Recognition of a cupin domain by a nanobody

A tryptophan sits in a loop of the target, a cupin domain-containing protein from Alphaproteobacteria, near a stretch made of proline, alanine and glycine. Strands carrying both hydrophobic and charged side chains complete the site. A nanobody was altered against this surface in successive rounds, each compared with the baseline, the best design up to that point. All structures and outcomes here, whether gains, losses or no change, are computational predictions rather than measurements.

Target sequence: MFVALALAAAQTAVPADLDAVVAAPRNHVVLLENDEVRVLQVTVAPGETEAIHEHRWPSVIHIQSWQPAEDVRYAVRNGRMVELSRTALPAGAPPPAIWSPREEPHAITNKGSAPFRLFRVELKRPPR

Starting nanobody: QVQLQESGGGLVQAGGSLRLSCAASRSLSSINFMNWYRQPPGMQRELVATILTKDTTYYADSVKGRFTISRDRARNTVYLQMNSLKPEDTGVYYCNAIIFGEGPAGYAPYWGQGTQVTVSS

Predicted starting complex, target first:
């Protein structure tokens, strides 16, 4: 008779600062910043999953290169990251310009064979 | 937000055909991706087909040449024509819409309740 050993899933510690440029610096490079805006070059390499991060300001997004992707959203509960949702973003061409409100913690996985790239223009003083 | 209602599922013999419909409560021109997913018994939900606002289409390899996604903008309805059905096509079929510029993630996904398709051998 075999005894089955259940392995507990590893739990992700919550980083101290979830700002995209701090928590996922490999994927979020600052191109321009002043008191009004922060412009990011966002890149996710084929097969790469971003570290979990948030976007604290609403943004105008310009799509440079779209790839099929998986977007996983998280909350912080009892000092731990908890998955809230998992959305498949299919191949195709979304609109070249997108409005994005403030984003809760998430991580994108690039499911394609080419880079996933966009500019994000964060608005530090957004309209209501 | 958008409400999606699937119809057209049922029991069909292998080799047969079904057409699924997904009625949307919003103009299809405002919806960036319209998708069909399926969930086979005991398996995860998988993308089957997608149609974009300019009628560009994409299909999973397992259904290419057998399934066709299309839409009727006047009826706000997206279709999945399923031909040459196989037992492995059995599952719950879901309509899904993705609208960019909405929701807390910069996009919002919307799902129908699903319609059962059963392909008997």
């Amino acid at each position: 008779m075999f005894v089955a050993l259940a392995l507990a899933a590893a739990q992700t510690a919550v980083p101290a600062d979830l700002d995209a440029v701090v928590a996922a610096p490999r994927n979020h490079v600052v191109l321009l910043e002043n008191d009004e805006v922060r412009v990011l070059q966002v890149t996710v390499a084929p097969g790469e999953t971003e570290a979990i991060h948030e976007h604290r300001w609403p943004s105008v997004i310009h799509i440079q290169s779209w790839q099929p992707a998986e977007d996983v959203r998280y909350a912080v509960r009892n000092g731990r990251m908890v998955e809230l949702s998992r959305t498949a973003l299919p191949a195709g061409a979304p609109p070249p310009a997108i409005w994005s409100p403030r984003e809760e913690p998430h991580a994108i996985t690039n499911k394609g064979s080419a880079p996933f790239r966009l500019f994000r223009v964060e608005l530090k003083r957004p309209p209501r | 937000q958008v409400q999606l209602q699937e119809s057209g599922g049922g029991l069909v013999q292998a080799g047969g055909s079904l057409r699924l419909s997904c009625a949307a409560s919003r103009s299809l021109s405002s919806i960036n991706f319209m998708n069909w997913y399926r969930q086979p018994p005991g398996m995860q939900r998988e993308l089957v087909a997608t149609i974009l606002t300019k009628d560009t289409t994409y299909y999973a390899d397992s259904v290419k040449g057998r399934f066709t996604i299309s839409r009727d903008r006047a009826r706000n309805t997206v279709y999945l024509q399923m031909n040459s059905l196989k037992p492995e096509d059995t599952g719950v079929y879901y309509c899904n819409a993705i609208i960019f510029g909405e929701g807390p993630a910069g996009y919002a996904p919307y799902w129908g309740q699903g319609t059962q398709v059963t392909v008997s051998s």

Residues are numbered sequentially along each chain, without an antibody numbering scheme. In the starting model, the binder's N32 and F33 in CDR1 and L52 and Y58 in CDR2 lay along the target loop from P90 to P95. In CDR3, F100 met the tryptophan, target W66, while A105, Y107 and P109 reached the strands.

The first round made the replacement Y107F in CDR3. The tyrosine had hydrogen-bonded to target D71 and rested against D71, T87 and L89. The modelled interface deteriorated, and the starting design remained the baseline. The phenylalanine could not be placed with confidence, so its contacts are unknown. It lacks the hydroxyl that can donate a hydrogen bond to a carboxylate, which suggests that the link to D71 helped to anchor the ring.

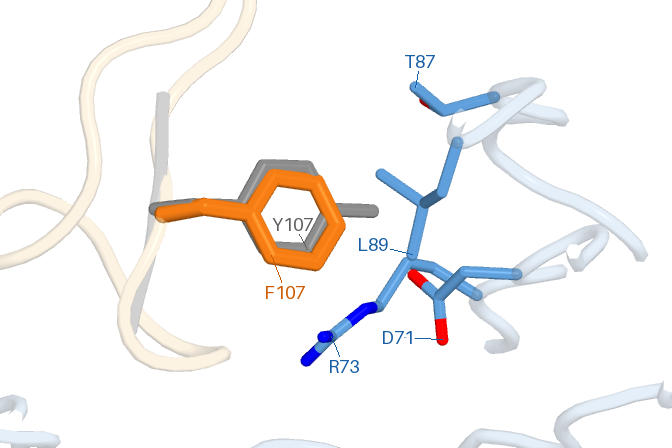
Y107F beside target D71, R73, T87 and L89, with the old side chain gray, the new one orange and the target's residues blue, as in all close-ups. Dashes in these pictures mark polar contacts in a single prediction; a bond that most other predictions lack is treated as absent in the text.

The next round introduced L52P in CDR2, where leucine had lain against target G92 and A93. Predicted affinity rose, and the proline was carried forward. It only grazed target A91, G92 and A93, but the binder's F33 gained contact with G92 and its T50 with P90. A compact, rigid residue may have let the target loop settle closer to these neighbors.

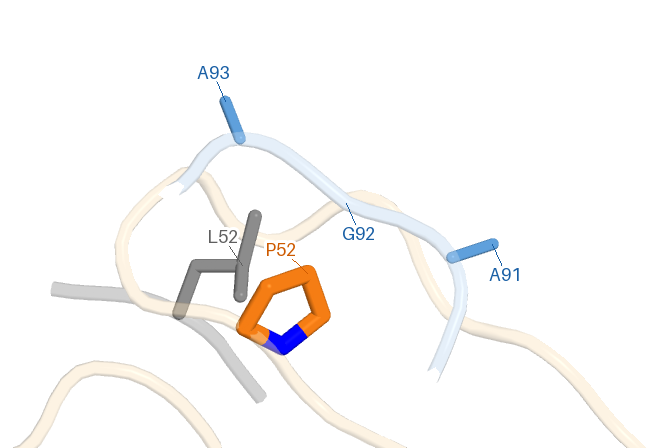
L52P with target A91, G92 and A93.

G106W followed in CDR3, at a glycine that had merely brushed target I98, W99, S100, P101 and E103. This replacement was predicted to be helpful and entered the baseline. The indole lay against target I61, W66, L89, I98 and S100. The binder's A105 also gained contact with target E103, while F33 lost P94. The large ring probably filled a mostly hydrophobic space that glycine had left empty.

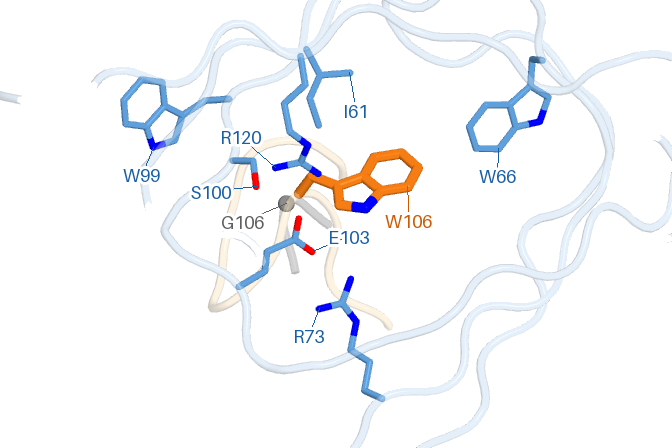
G106W among target I61, W66, R73, W99, S100, E103 and R120.

F33M in CDR1 and G101D in CDR3 were tried together. F33 had covered target P90, A91 and G92, and G101 had lightly touched target I98 and W99. The calculation disfavored the pair, and neither was kept. Methionine met target W66, P90 and G92, while aspartate leaned on target I98 and hydrogen-bonded to the backbone of W99. The binder's W106 also bonded to target E103. Losing a flat ring or placing a charge beside hydrophobic residues could have been costly, but the effects could not be separated.

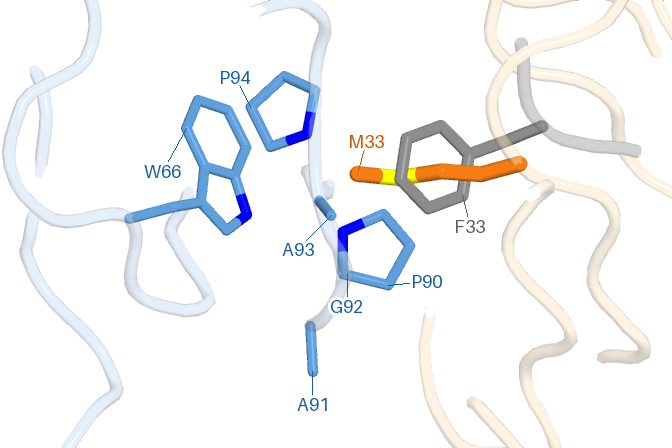
F33M with target W66 and the loop from P90 to P94.

Another round made P104G in CDR3, where proline had skimmed target P101, R102 and E103. The replacement was predicted to be harmless but no gain, so the proline stayed. Glycine made only glancing contact with target R73, P101 and R102, and the binder's W106 formed a hydrogen bond to E103. The position appeared to be peripheral.

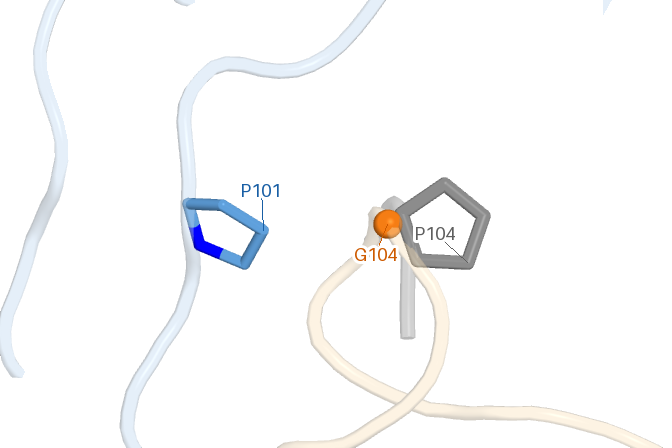
P104G near target P101.

N32H in CDR1 was then combined with K54G in CDR2. The asparagine had rested on target P95, whereas the lysine had no lasting contact with the target. The resulting design was predicted to bind more tightly and became the baseline. Histidine still lay on P95, and glycine remained out of contact. Nearby, the binder's F33 gained target W66, and its P52 and Y58 settled against G92. An imidazole may suit a proline ring, and glycine may have relaxed CDR2, but neither replacement can be credited alone.

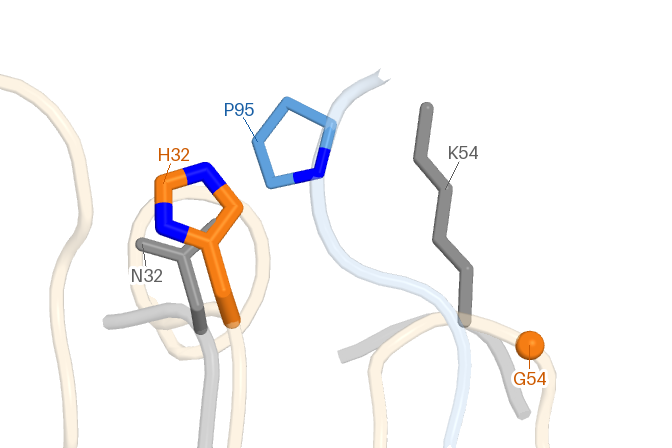
N32H and K54G, with target P95.

The binder's P104, by now in faint contact with target P101 and R102, was changed again with P104A. Predicted affinity was essentially unchanged, and the baseline stood. Alanine brushed the same residues. Taken with the glycine result, this implied that neither the ring nor the rigidity of proline mattered much here.

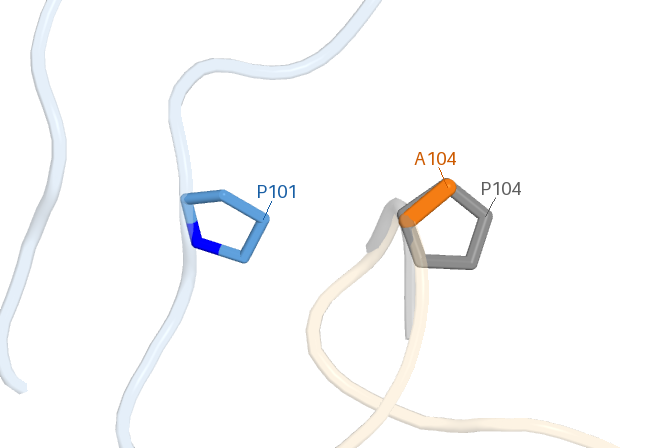
P104A near target P101.

P52M replaced the CDR2 proline that sat against target G92. It was predicted to be harmful and was discarded. Methionine also reached G92, and the binder's I98 gained target L89, but T50 lost target P90 and Y58 lost G92. Like the original leucine, the longer side chain may have kept its neighbors from closing on the target loop.

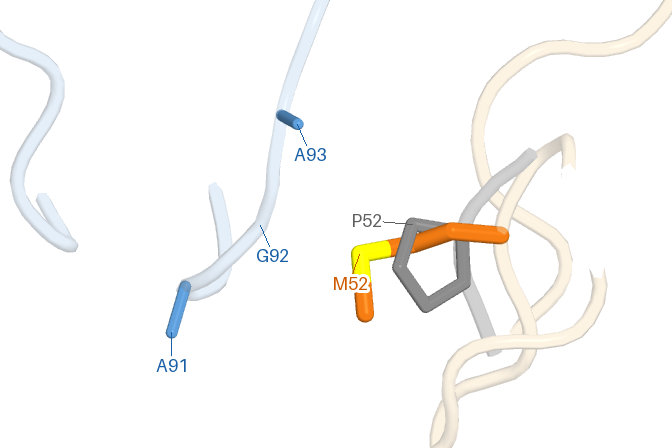
P52M with target A91, G92 and A93.

In the next round, F33R altered a CDR1 ring that now touched target W66, P90, A91, G92 and P94. Predicted affinity fell sharply, and phenylalanine was retained. Arginine hydrogen-bonded to the backbone of P90, A91 and G92 and lay against P90 and G92, but no longer met W66 or P94. The binder's L47 gained P90 while its I98 lost it. The new bonds apparently could not repay the loss of ring packing and the cost of burying a charge.

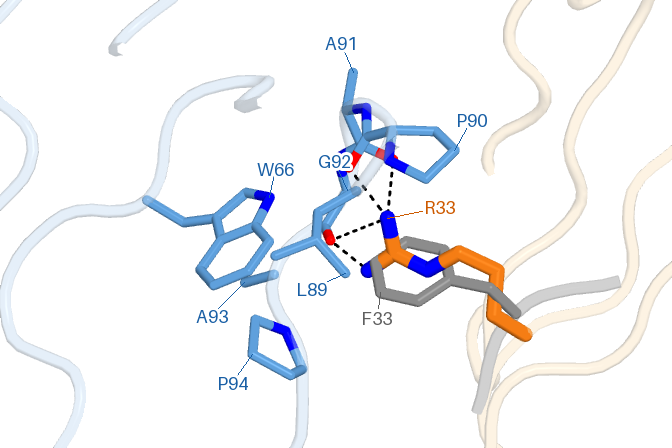
F33R with target W66 and the stretch from L89 to P94.

G101Y was tried at the CDR3 glycine that lay just within reach of target I98 and W99. The calculation strongly disfavored it, and the baseline was unchanged. Tyrosine rested on target P95 and I98 and hydrogen-bonded to the backbone of A97, while the binder's I98 gained target L89. These added contacts do not explain the result. The loop may need a backbone conformation here that glycine adopts most easily.

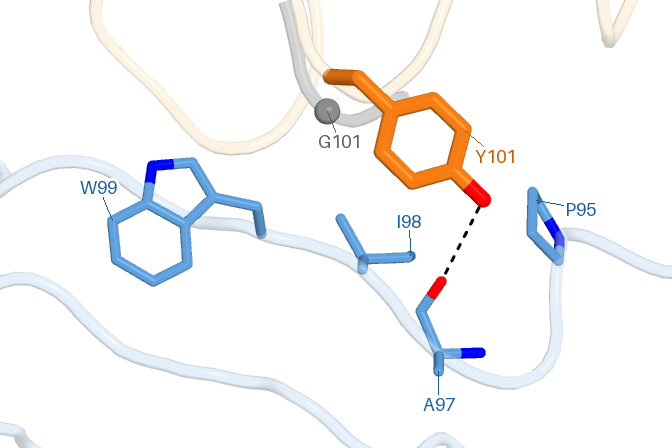
G101Y beside target P95, A97, I98 and W99.

F33Y added a hydroxyl to the ring lying across target W66, P90, A91, G92 and P94. This design was predicted to bind more weakly and was set aside. Tyrosine hydrogen-bonded to W66 and to the backbone of P90 and G92, but its packing was confined to P90 and G92. The binder's P52 lost G92, and its I98 lost P90. Accommodating the hydroxyl may have shifted the ring from a better nonpolar fit.

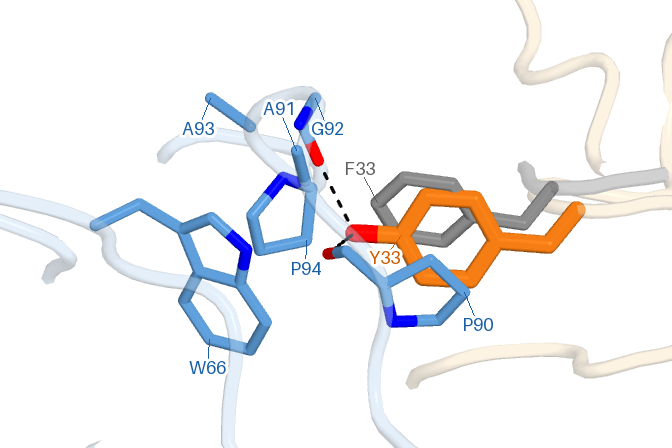
F33Y with target W66 and the loop from P90 to P94.

F100W enlarged the CDR3 residue seated among target W66, P94, P95 and I98. The modelled interface deteriorated greatly, so F100 stayed. Tryptophan kept those partners and added target L89, but the binder's F33 lost W66 and its I98 lost P90. The indole probably crowded a space that phenylalanine already filled, displacing its neighbors.

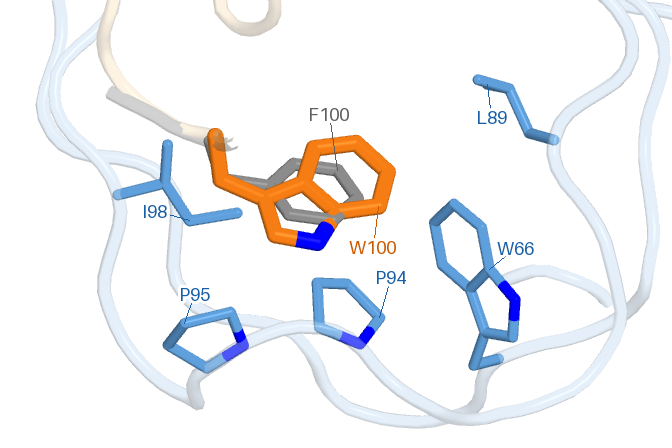
F100W among target W66, L89, P94, P95 and I98.

F33E put an acid in place of the ring that spanned target W66, P90, A91, G92 and P94. It was predicted to be very harmful and was not adopted. Glutamate touched P90 and hydrogen-bonded to the backbone of G92. The binder's W106 gained a bond to target E103, but its T50 and I98 lost P90 and Y58 lost G92. Charges of both signs had now fared poorly, consistent with a largely nonpolar recess.

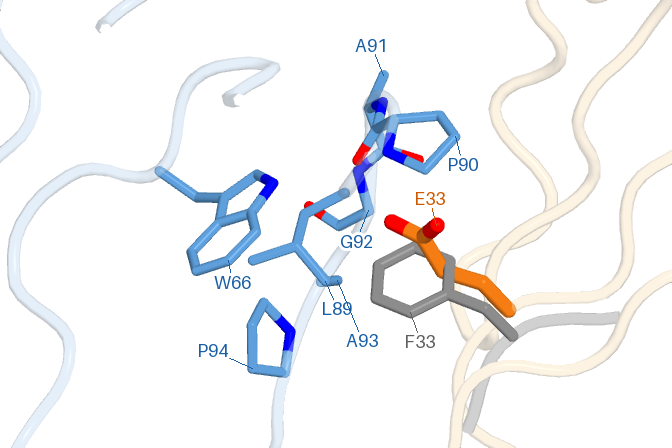
F33E with target W66 and the stretch from L89 to P94.

I98T changed the binder's own I98, a CDR3 residue that leaned on target P90. Predicted affinity dropped steeply, and isoleucine was kept. Threonine held no consistent contact with the target. Shorter and more polar, it presumably left P90 less well covered and may also have given the CDR3 loop less support.

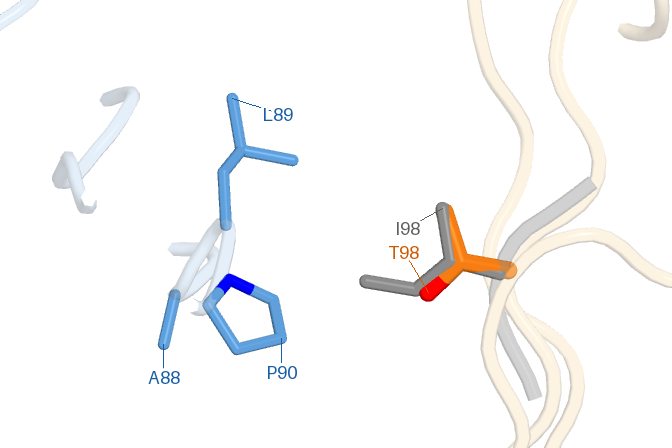
I98T near target A88, L89 and P90.

Y58L in CDR2 was paired with A105G in CDR3. The tyrosine had covered target A91 and G92, and the alanine had grazed target R73, P101 and E103. The modelled interface deteriorated, and both original residues remained. Leucine touched only A91, while glycine skimmed target R73, W99, S100, P101 and E103. The binder's F33 lost W66, although its I98 gained L89. Reduced cover of the loop or a looser CDR3 could each have been responsible.

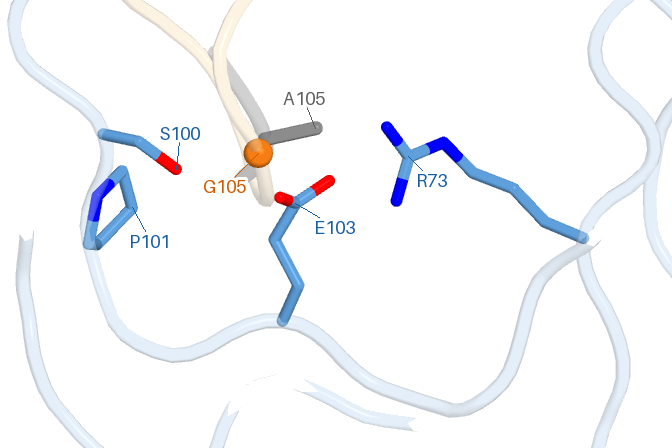
A105G near target R73, S100, P101 and E103.

F33L substituted an aliphatic side chain for the ring in contact with target W66, P90, A91, G92 and P94. The calculation disfavored it, leaving the baseline as it was. Leucine reached only P90 and G92. The binder's Y37 gained target A88 and L47 gained P90, but its I98 lost P90. Hydrophobicity alone seemed insufficient, and the breadth of the phenyl ring probably mattered too.

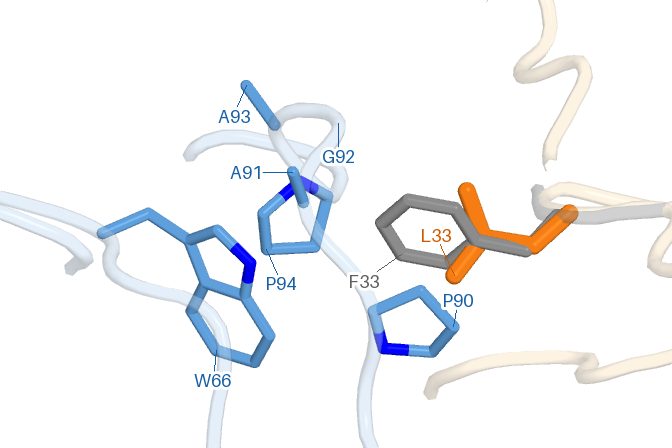
F33L with target W66 and the loop from P90 to P94.

P109E was made in CDR3, where proline had rested against target T87. Predicted affinity rose, and glutamate joined the baseline. It preserved the packing and added a hydrogen bond to T87, while the binder's A105 came to rest against target R73. A carboxylate can accept a bond from a threonine hydroxyl, which plausibly suited this more polar part of the site.

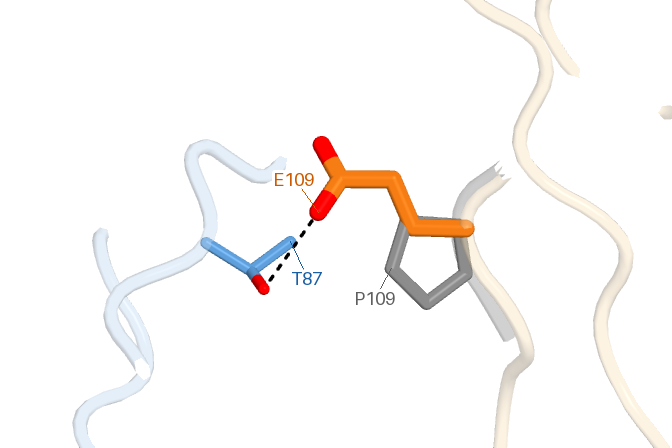
P109E beside target T87.

G101I placed a branched side chain at the CDR3 glycine that faintly touched target I98 and W99. The variant was predicted to bind more weakly and was dropped. Isoleucine found no stable partner on the target. The binder's W106 bonded to target E103, but A105 lost R73. Every design with a side chain at this position had fared worse, again pointing to a need for glycine's small size or backbone freedom.

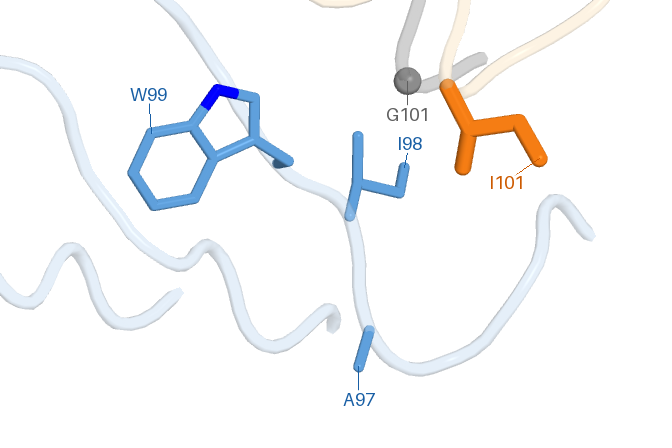
G101I near target A97, I98 and W99.

The best design overall therefore carried N32H, L52P, K54G, G106W and P109E. The calculation favored it over the starting nanobody by a wide margin, and its interface was modelled with confidence.

Final nanobody: QVQLQESGGGLVQAGGSLRLSCAASRSLSSIHFMNWYRQPPGMQRELVATIPTGDTTYYADSVKGRFTISRDRARNTVYLQMNSLKPEDTGVYYCNAIIFGEGPAWYAEYWGQGTQVTVSS

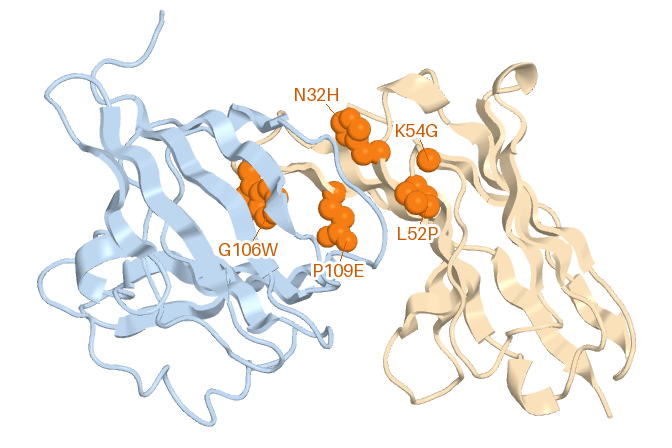
The whole final complex, with the target pale blue, the binder pale orange and the side chains that differ from the start as orange spheres.

Against this target, the predictions favor close nonpolar packing around W66 and the proline-rich loop. On the binder, that means phenylalanine at both 33 and 100, isoleucine at 98, and a compact proline at 52 that appears to let T50 and Y58 approach. Tryptophan is favored at 106, where it reaches target I61, W66, L89 and I98. Polar groups are favored where they meet side chains on the strands, with Y107 bonding to target D71 and E109 to T87. H32 and G54 are supported only as a pair, and position 104 tolerates proline, glycine or alanine.

The predictions argue against charge, a hydroxyl or an aliphatic substitute at binder position 33, a long side chain at 52, a smaller polar one at 98, a larger ring at 100, replacing the glycine at 101, and removing the hydroxyl at 107. New hydrogen bonds to the target's backbone repeatedly accompanied poorer designs, so the calculations favor preserving the fit of the existing rings over adding contacts at their expense.